User: Which surface does this antibody Fv cover on its target, a Mop domain-containing protein?

Target: MKLSARNDLKGTITDIKRGAVMAKVTIDLGNGQTIVSVITVDSVDELELKVGDVAHAIIKSTEVLIGK

Starting heavy and light variable domains: VH: EVQLVESGGGLVQPGGSLRLSCAASGFSITTPYIHWVRQAPGKGLEWVAATNIGHGITTYADSVKGRFTISADTSKNTAYLQMNSLRAEDTAVYYCARKEGIDSSEFAYWGQGTLVTVSS VL: DIQMTQSPSSLSASVGDRVTITCRASQSVYDLFAWYQQKPGKAPKLLIYSATSLQSGVPSRFSGSRSGTDFTLTISSLQPEDFATYYCQQVYEGVTFGQGTKVEIK

Predicted structure:
């Protein structure tokens, strides 16, 4: 699958917290780094996401802020 | 045309039980999340529960956990809200609702509501 | 739990007035926020989704805006059919609604 987003971060799902509408999916990127994605519970179901799955965080460049 | 119709409301004494129905048309009840939202007379809206019947996933508000359960009859395209150990504060109009689609987060379709009164 | 606090609880205004209703979330809900209109005896009707987007079939006099955790519903020129109670909603963590704002014509 080809994506227009420039950031593709591979990791392992370590947690899925389901709400009523949204789910929080935590991905371990290695080296003590994690990223959290908030997606609909429908998307978690459709993608059949489970803790332990290898997954990719896909981020548009315009959504990455730089702090110093 | 997407439609939701609630039924089964009525008068019940505290500690009693009642089963509400949410009948769907224009879509399969097994595909989306179905949400229950209630409104006490003269008060605001309170989310109660959500279910995806196809995946067997149900989530309840803390105020109803252990007392309310969801079931379905897929041959009738209908979800049910079984309400047990009813209390006066459960008195409300009960709506079922659903989102537009997988990527939306808002309740675009609502039934007309059914009134539940819990009174001595 | 995320609390959604609306203000005012009620207001009276004249036809043609600009009406503003606010809703504050107790923490960030991003754009996972909606406004609903409810008339007596009817189910809620979705007006604004994703904080600022107008639902199909809703008149353009309605608009939504966000500043951090503060959300605003504006009716640019109040019409007689806009008598209703308005509710905000967040869906980021669970689902919670504001307590409602009743709009009455003077």
């Amino acid at each position: 699958m080809k994506l227009s987003a420039r950031n593709d971060l591979k990791g392992t799902i370590t947690d899925i917290k389901r709400g009523a509408v949204m789910a929080k999916v935590t991905i371990d990127l290695g080296n003590g780094q994690t990223i959290v994605s908030v997606i609909t519970v429908d998307s978690v179901d459709e993608l059949e996401l489970k803790v332990g799955d290898v997954a990719h965080a896909i981020i548009k460049s315009t959504e990455v802020l730089i702090g110093k | 045309e997407v439609q939701l119709v609630e039924s089964g409301g009525g008068l019940v004494q505290p500690g009693g039980s009642l089963r509400l129905s949410c009948a769907a048309s224009g879509f399969s009840i097994t595909t989306p999340y179905i949400h229950w939202v209630r409104q006490a007379p003269g008060k605001g809206l309170e989310w109660v529960a959500a279910t995806n019947i196809g995946h067997g996933i149900t989530t309840y508000a803390d105020s109803v956990k252990g007392r309310f359960t969801i079931s379905a009859d897929t041959s009738k395209n209908t979800a049910y809200l079984q309400m047990n150990s009813l209390r006066a504060e459960d008195t409300a109009v009960y709506y079922c609702a659903r989102k537009e689609g997988i990527d939306s987060s808002e309740f675009a379709y609502w039934g007309q509501g059914t009134l539940v009164t819990v009174s001595s | 739990d995320i609390q959604m606090t609306q203000s005012p609880s009620s207001l009276s205004a004249s036809v043609g007035d600009r009406v503003t209703i606010t809703c504050r979330a107790s923490q960030s809900v991003y754009d996972l926020f909606a406004w609903y209109q409810q008339k007596p005896g009817k189910a809620p009707k979705l007006l604004i989704y994703s904080a600022t987007s107008l639902q199909s079939g809703v008149p353009s006099r309605f608009s939504g805006s966000r500043s951090g955790t503060d959300f605003t519903l504006t009716i640019s020129s109040l019409q007689p059919e806009d008598f209703a109670t308005y509710y905000c909603q967040q869906v980021y963590e669970g689902v919670t609604f504001g307590q409602g704002t009743k709009v009455e014509i003077k």

Advisor: It covers a loop at Gly19 to Val21, neighboring strand residues including Arg18, Met22, Lys24, Val38 and Thr40, and a helix carrying Val41, Asp42 and Asp45. Numbering is sequential along each chain, rather than by an antibody scheme, and residues without a heavy or light label belong to the target. All structures and binding effects here are computed, not measured.

User: The starting design is the first parent. Heavy His35 grazes Ala20 and Val21, while heavy Asn52 has no steady contact. Does heavy His35Ser + heavy Asn52Lys improve binding?

Advisor: No, predicted binding is far worse. The variant has no reliable pose, so its contacts cannot explain the loss.

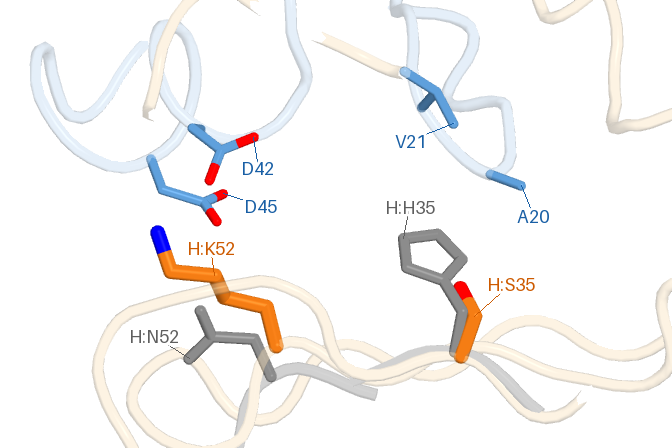
Heavy His35Ser + heavy Asn52Lys on the parent's pose near Ala20, Val21, Asp42 and Asp45, with old side chains gray, new ones orange and target residues blue. Throughout, dashed lines are the polar contacts of just the one model drawn; the text goes by what most predictions agree on, which may be fewer bonds.

User: In CDR-L3, light Val91 rests against Val21, and light Val95 brushes Ala20 and Val21. Does light Val91Leu + light Val95Gly weaken binding?

Advisor: Yes, greatly, in the prediction, and the pose is uncertain. Leucine may crowd Val21, while glycine may loosen the binder's loop.

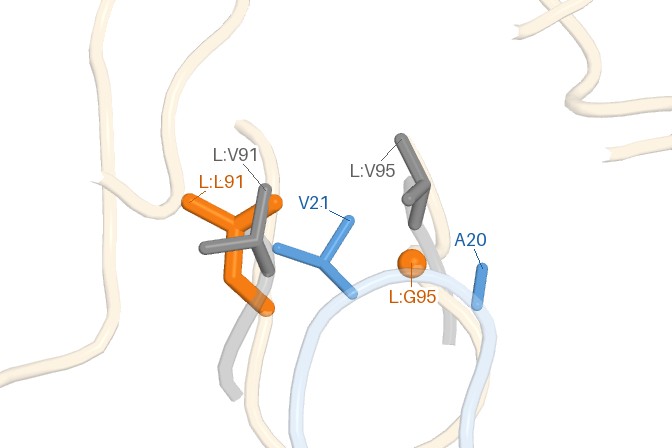
Light Val91Leu + light Val95Gly beside Ala20 and Val21.

User: Light Gly94 just reaches Ala20. Does light Val91Ile + light Gly94Pro, which also alters the Val21 contact, reduce affinity?

Advisor: Yes, computed affinity falls sharply, with no dependable pose. Isoleucine adds only one carbon, but proline restricts the backbone, so either could upset the fit.

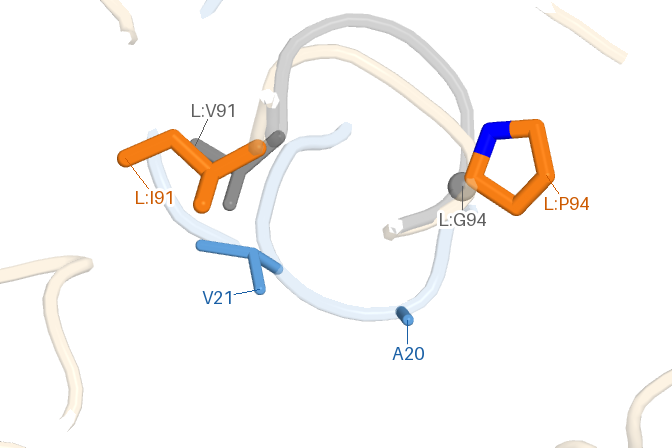
Light Val91Ile + light Gly94Pro on the parent's pose near Ala20 and Val21.

User: Heavy Asp103 skims Thr40 and Ser43, and light Tyr92 lies against Lys24 and Val38. Does heavy Asp103Leu + light Tyr92Ile bind better?

Advisor: No, it is predicted to bind worse. Its placement is unresolved, though isoleucine plausibly covers those strand residues less well than a broad aromatic ring.

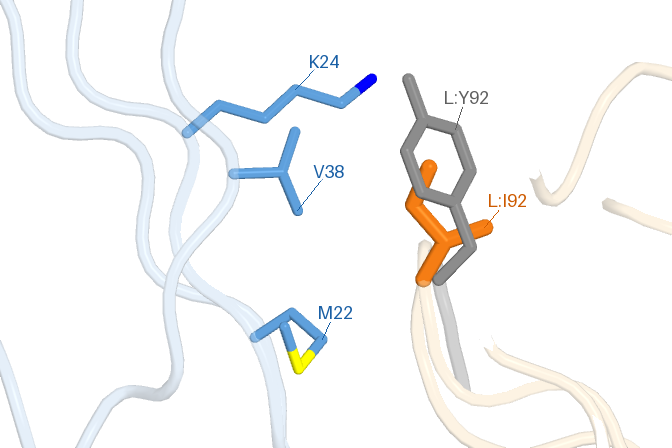
Light Tyr92Ile with Met22, Lys24 and Val38.

User: Heavy Tyr33 hydrogen-bonds to Arg18 and Asp45 and sits against Val41, Asp42 and Asp45. Does heavy Tyr33Arg + light Val91Phe weaken binding?

Advisor: Yes, modelled binding is much weaker, without a settled pose. Phenylalanine may be too bulky beside Val21, but the two effects cannot be separated.

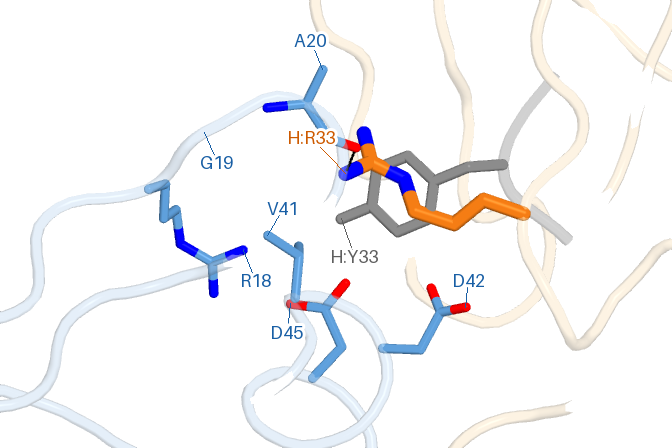
Heavy Tyr33Arg near Arg18, Val41, Asp42 and Asp45.

User: Heavy Ile102 makes a backbone hydrogen bond to Thr40 and leans on Asp42. Does heavy Asn52Arg + heavy Ile102Arg + light Val91Glu reduce affinity?

Advisor: Yes, expected affinity drops steeply, and no clear pose emerges. Arginines might suit the acidic helix, but glutamate against nonpolar Val21 could be costly.

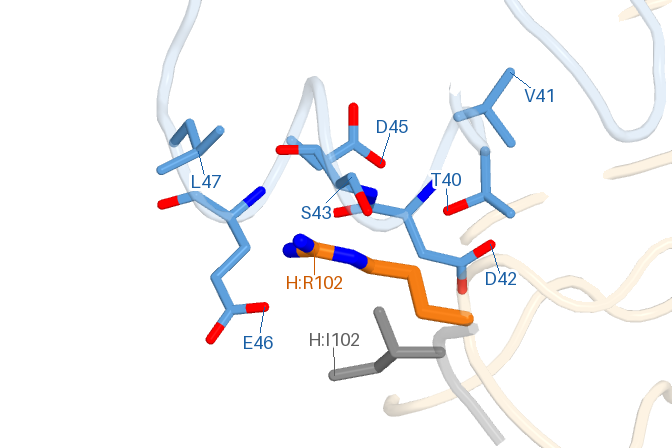
Heavy Ile102Arg on the parent's pose near Thr40, Asp42, Ser43 and Glu46.

User: Heavy His55 rests on Asp45. Does heavy His55Arg + light Val91Leu improve binding?

Advisor: No, the prediction is far worse, with the pose in doubt. Every variant replacing light Val91 has lost heavily, suggesting a tight fit at Val21, although each carries other mutations.

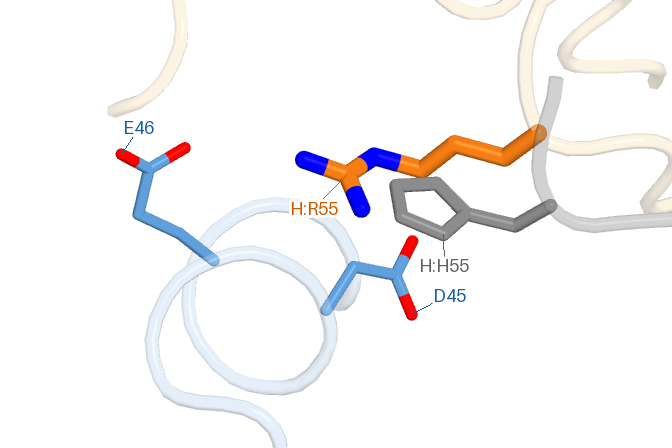
Heavy His55Arg beside Asp45 and Glu46.

User: Heavy Ile57 lightly touches Arg18 and Asp45. Does heavy Ile57Phe + light Gly94Arg, the latter beside Ala20, weaken binding?

Advisor: Yes, predicted binding weakens. Both side chains grow, but without a trustworthy pose the cause stays open.

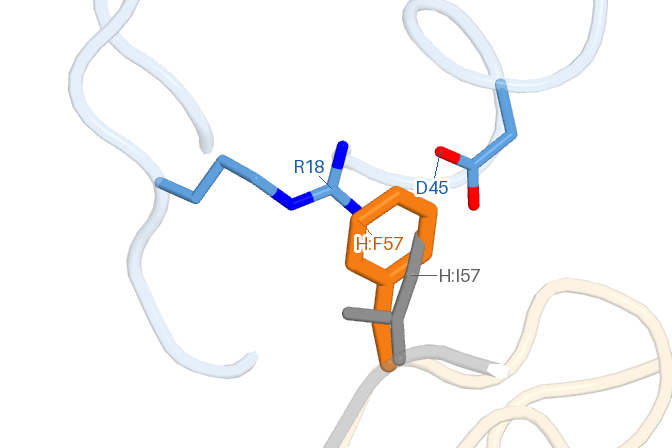
Heavy Ile57Phe near Arg18 and Asp45.

User: Does heavy Tyr33Arg + heavy Asn52Ser + light Tyr92Val, replacing the tyrosines at the helix and at Lys24, reduce affinity?

Advisor: Yes, computed affinity is lower and the pose unclear. This is another loss with a smaller residue replacing light Tyr92, hinting that its ring matters.

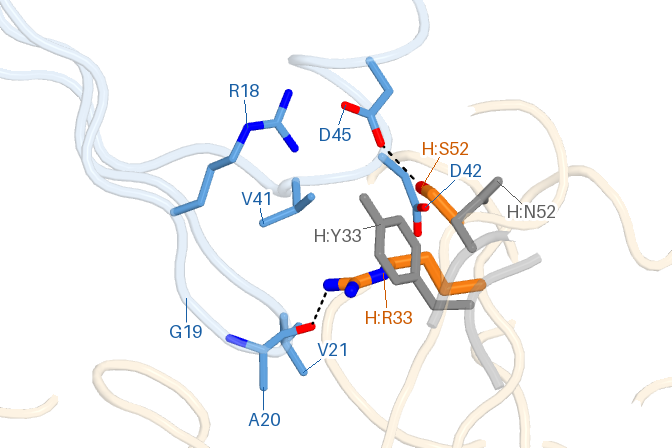
Heavy Tyr33Arg + heavy Asn52Ser near Arg18, Val41, Asp42 and Asp45.

User: Heavy Ser104, like heavy Asp103, grazes Thr40. Does heavy Tyr33Trp + heavy Asp103Glu + heavy Ser104Asn bind better?

Advisor: No, it is expected to bind far worse, and it cannot be placed reliably. Tryptophan lacks the tyrosine hydroxyl and may fit poorly between Arg18 and Asp45.

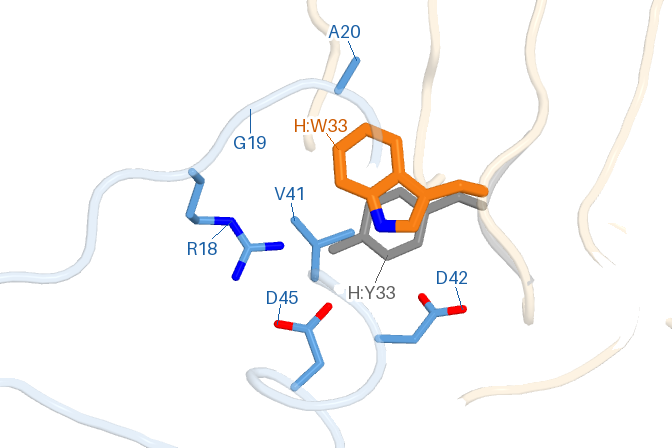
Heavy Tyr33Trp near Arg18, Val41, Asp42 and Asp45.

User: Heavy Ser105 brushes Val21 and Met22. Does heavy Tyr33Arg + heavy Ser105Thr + light Gly94Gln weaken binding?

Advisor: No, predicted binding strengthens, and this variant becomes the parent. Heavy Arg33 forms salt bridges with Asp42 and Asp45, makes a backbone hydrogen bond with Asp42 and lies against Val41, despite the like charge of nearby Arg18. Heavy Thr105 packs against Met22, and light Gln94 hydrogen-bonds to the Ala20 backbone. Heavy Asn52 gains a hydrogen bond to Asp45, while heavy His55 bonds to that residue's backbone and meets Glu46.

Charge pairing at the helix probably helps, with threonine's extra methyl suiting nonpolar Met22. Yet heavy Tyr33Arg also appears in two losing variants, so its partners matter and the credit belongs to the combination.

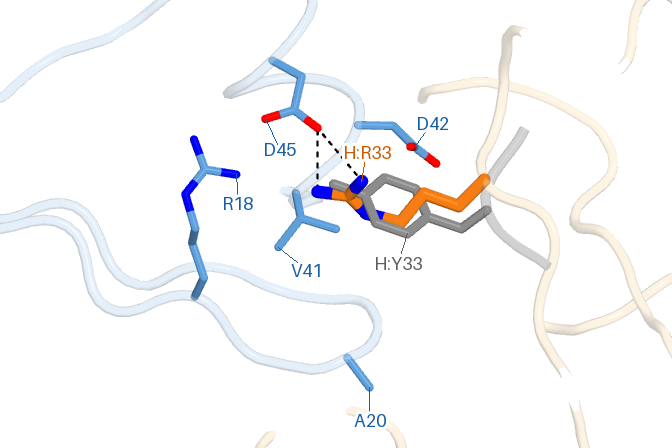
Heavy Tyr33Arg with Arg18, Ala20, Val41, Asp42 and Asp45.

User: Light Leu32 packs against Met22, and light Val95 skims Ala20 and Val21. Does light Leu32Glu + light Val95Ile reduce affinity?

Advisor: Yes, modelled affinity falls far below the new parent's, with no firm pose. A carboxylate is probably a poor partner for methionine.

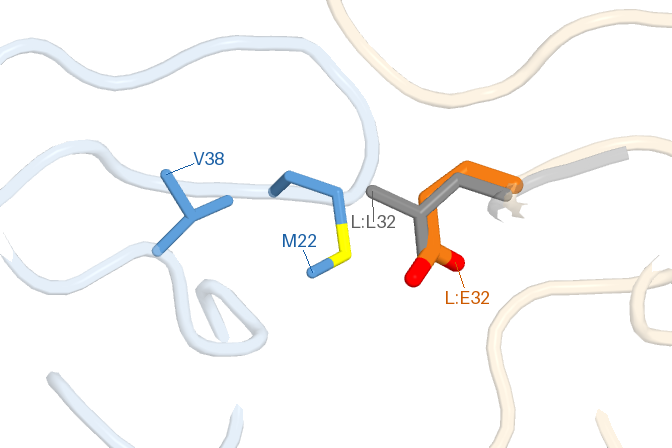
Light Leu32Glu near Met22 and Val38.

User: Heavy Phe107 sits against Val21. Does heavy Phe107Lys + light Leu32Asn, which also changes the Met22 contact, improve binding?

Advisor: No, predicted binding is much worse, and the pose is unreliable. Both mutations put polar groups against a hydrophobic patch, a likely reason for the loss.

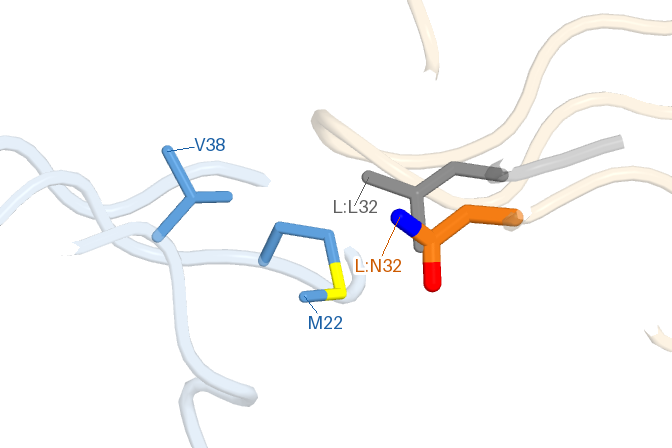
Light Leu32Asn on the parent's pose near Met22 and Val38.

User: In this parent, heavy Asp103 hydrogen-bonds to Ser43, and heavy Gly101 has no lasting contact. Does heavy Gly101Ser + heavy Asp103Glu weaken binding?

Advisor: No, computed binding strengthens, and both mutations carry forward. Heavy Glu103 only grazes Thr40 and Ser43, heavy Ser101 makes no steady contact, and heavy Pro32 now meets Asp42. These contacts hardly explain the gain, and heavy Asp103Glu also appears in an earlier loss. Replacing glycine may steady CDR-H3.

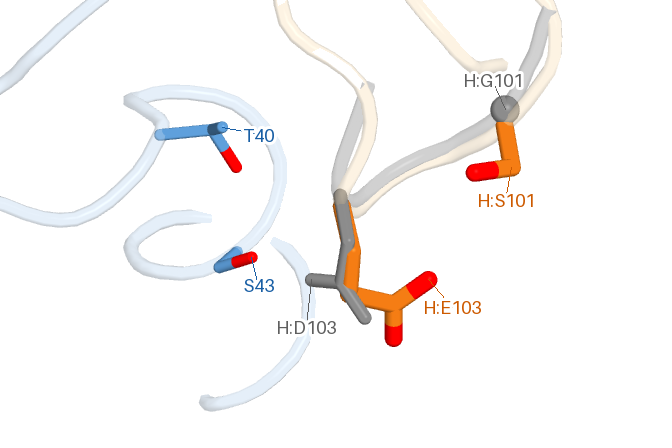
Heavy Gly101Ser + heavy Asp103Glu near Thr40 and Ser43.

User: Heavy Ser104 just reaches Thr40, and heavy Glu106 has no consistent contact. Does heavy Ser104Ala + heavy Glu106Ala reduce affinity?

Advisor: No, predicted affinity rises, and both are kept. The alanines add no contacts to account for it. Removing a negative charge may help against a target with an acidic helix.

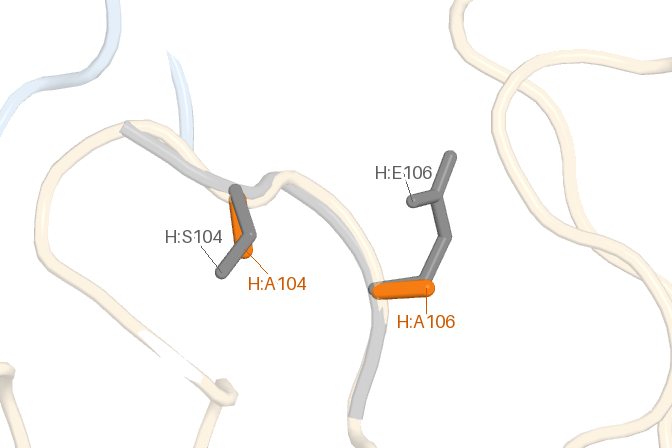
Heavy Ser104Ala + heavy Glu106Ala, with no target residue close enough to draw.

User: Which design is best overall?

Advisor: That last variant, which carries heavy Tyr33Arg + Gly101Ser + Asp103Glu + Ser104Ala + Ser105Thr + Glu106Ala and light Gly94Gln. It is predicted to bind far better than the starting design, with moderate confidence in its interface.

Final sequences: VH: EVQLVESGGGLVQPGGSLRLSCAASGFSITTPRIHWVRQAPGKGLEWVAATNIGHGITTYADSVKGRFTISADTSKNTAYLQMNSLRAEDTAVYYCARKESIEATAFAYWGQGTLVTVSS VL: DIQMTQSPSSLSASVGDRVTITCRASQSVYDLFAWYQQKPGKAPKLLIYSATSLQSGVPSRFSGSRSGTDFTLTISSLQPEDFATYYCQQVYEQVTFGQGTKVEIK

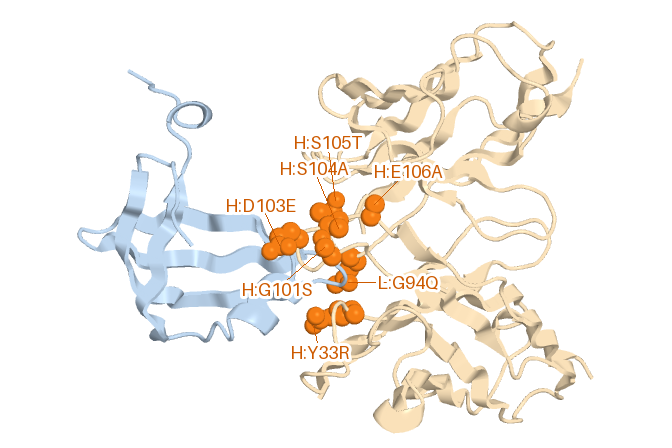
The final complex, with the target pale blue, the binder pale orange and side chains that differ from the start as orange spheres.

User: What does this target want from a binder?

Advisor: At the acidic helix, the predictions favor positive and hydrogen-bonding side chains. Heavy Arg33 and Lys99 pair with Asp42, heavy Arg33, Asn52 and His55 engage Asp45, and heavy Thr31 bonds to Glu46. Heavy Ile102 lies along the helix and holds Thr40 through a backbone hydrogen bond.

From Ala20 to Met22, they favor close nonpolar packing: heavy Trp47 on Ala20, light Val91 and heavy Phe107 on Val21, and light Leu32 and heavy Thr105 on Met22. Light Gln94 adds a polar link to the Ala20 backbone. At Lys24, they favor aromatic light Tyr92, which also covers Val38, beside acidic light Glu93.

They argue against enlarging or charging light Val91, shrinking light Tyr92, and making light Leu32 or heavy Phe107 polar. Every variant combines mutations, so each of these preferences remains an inference.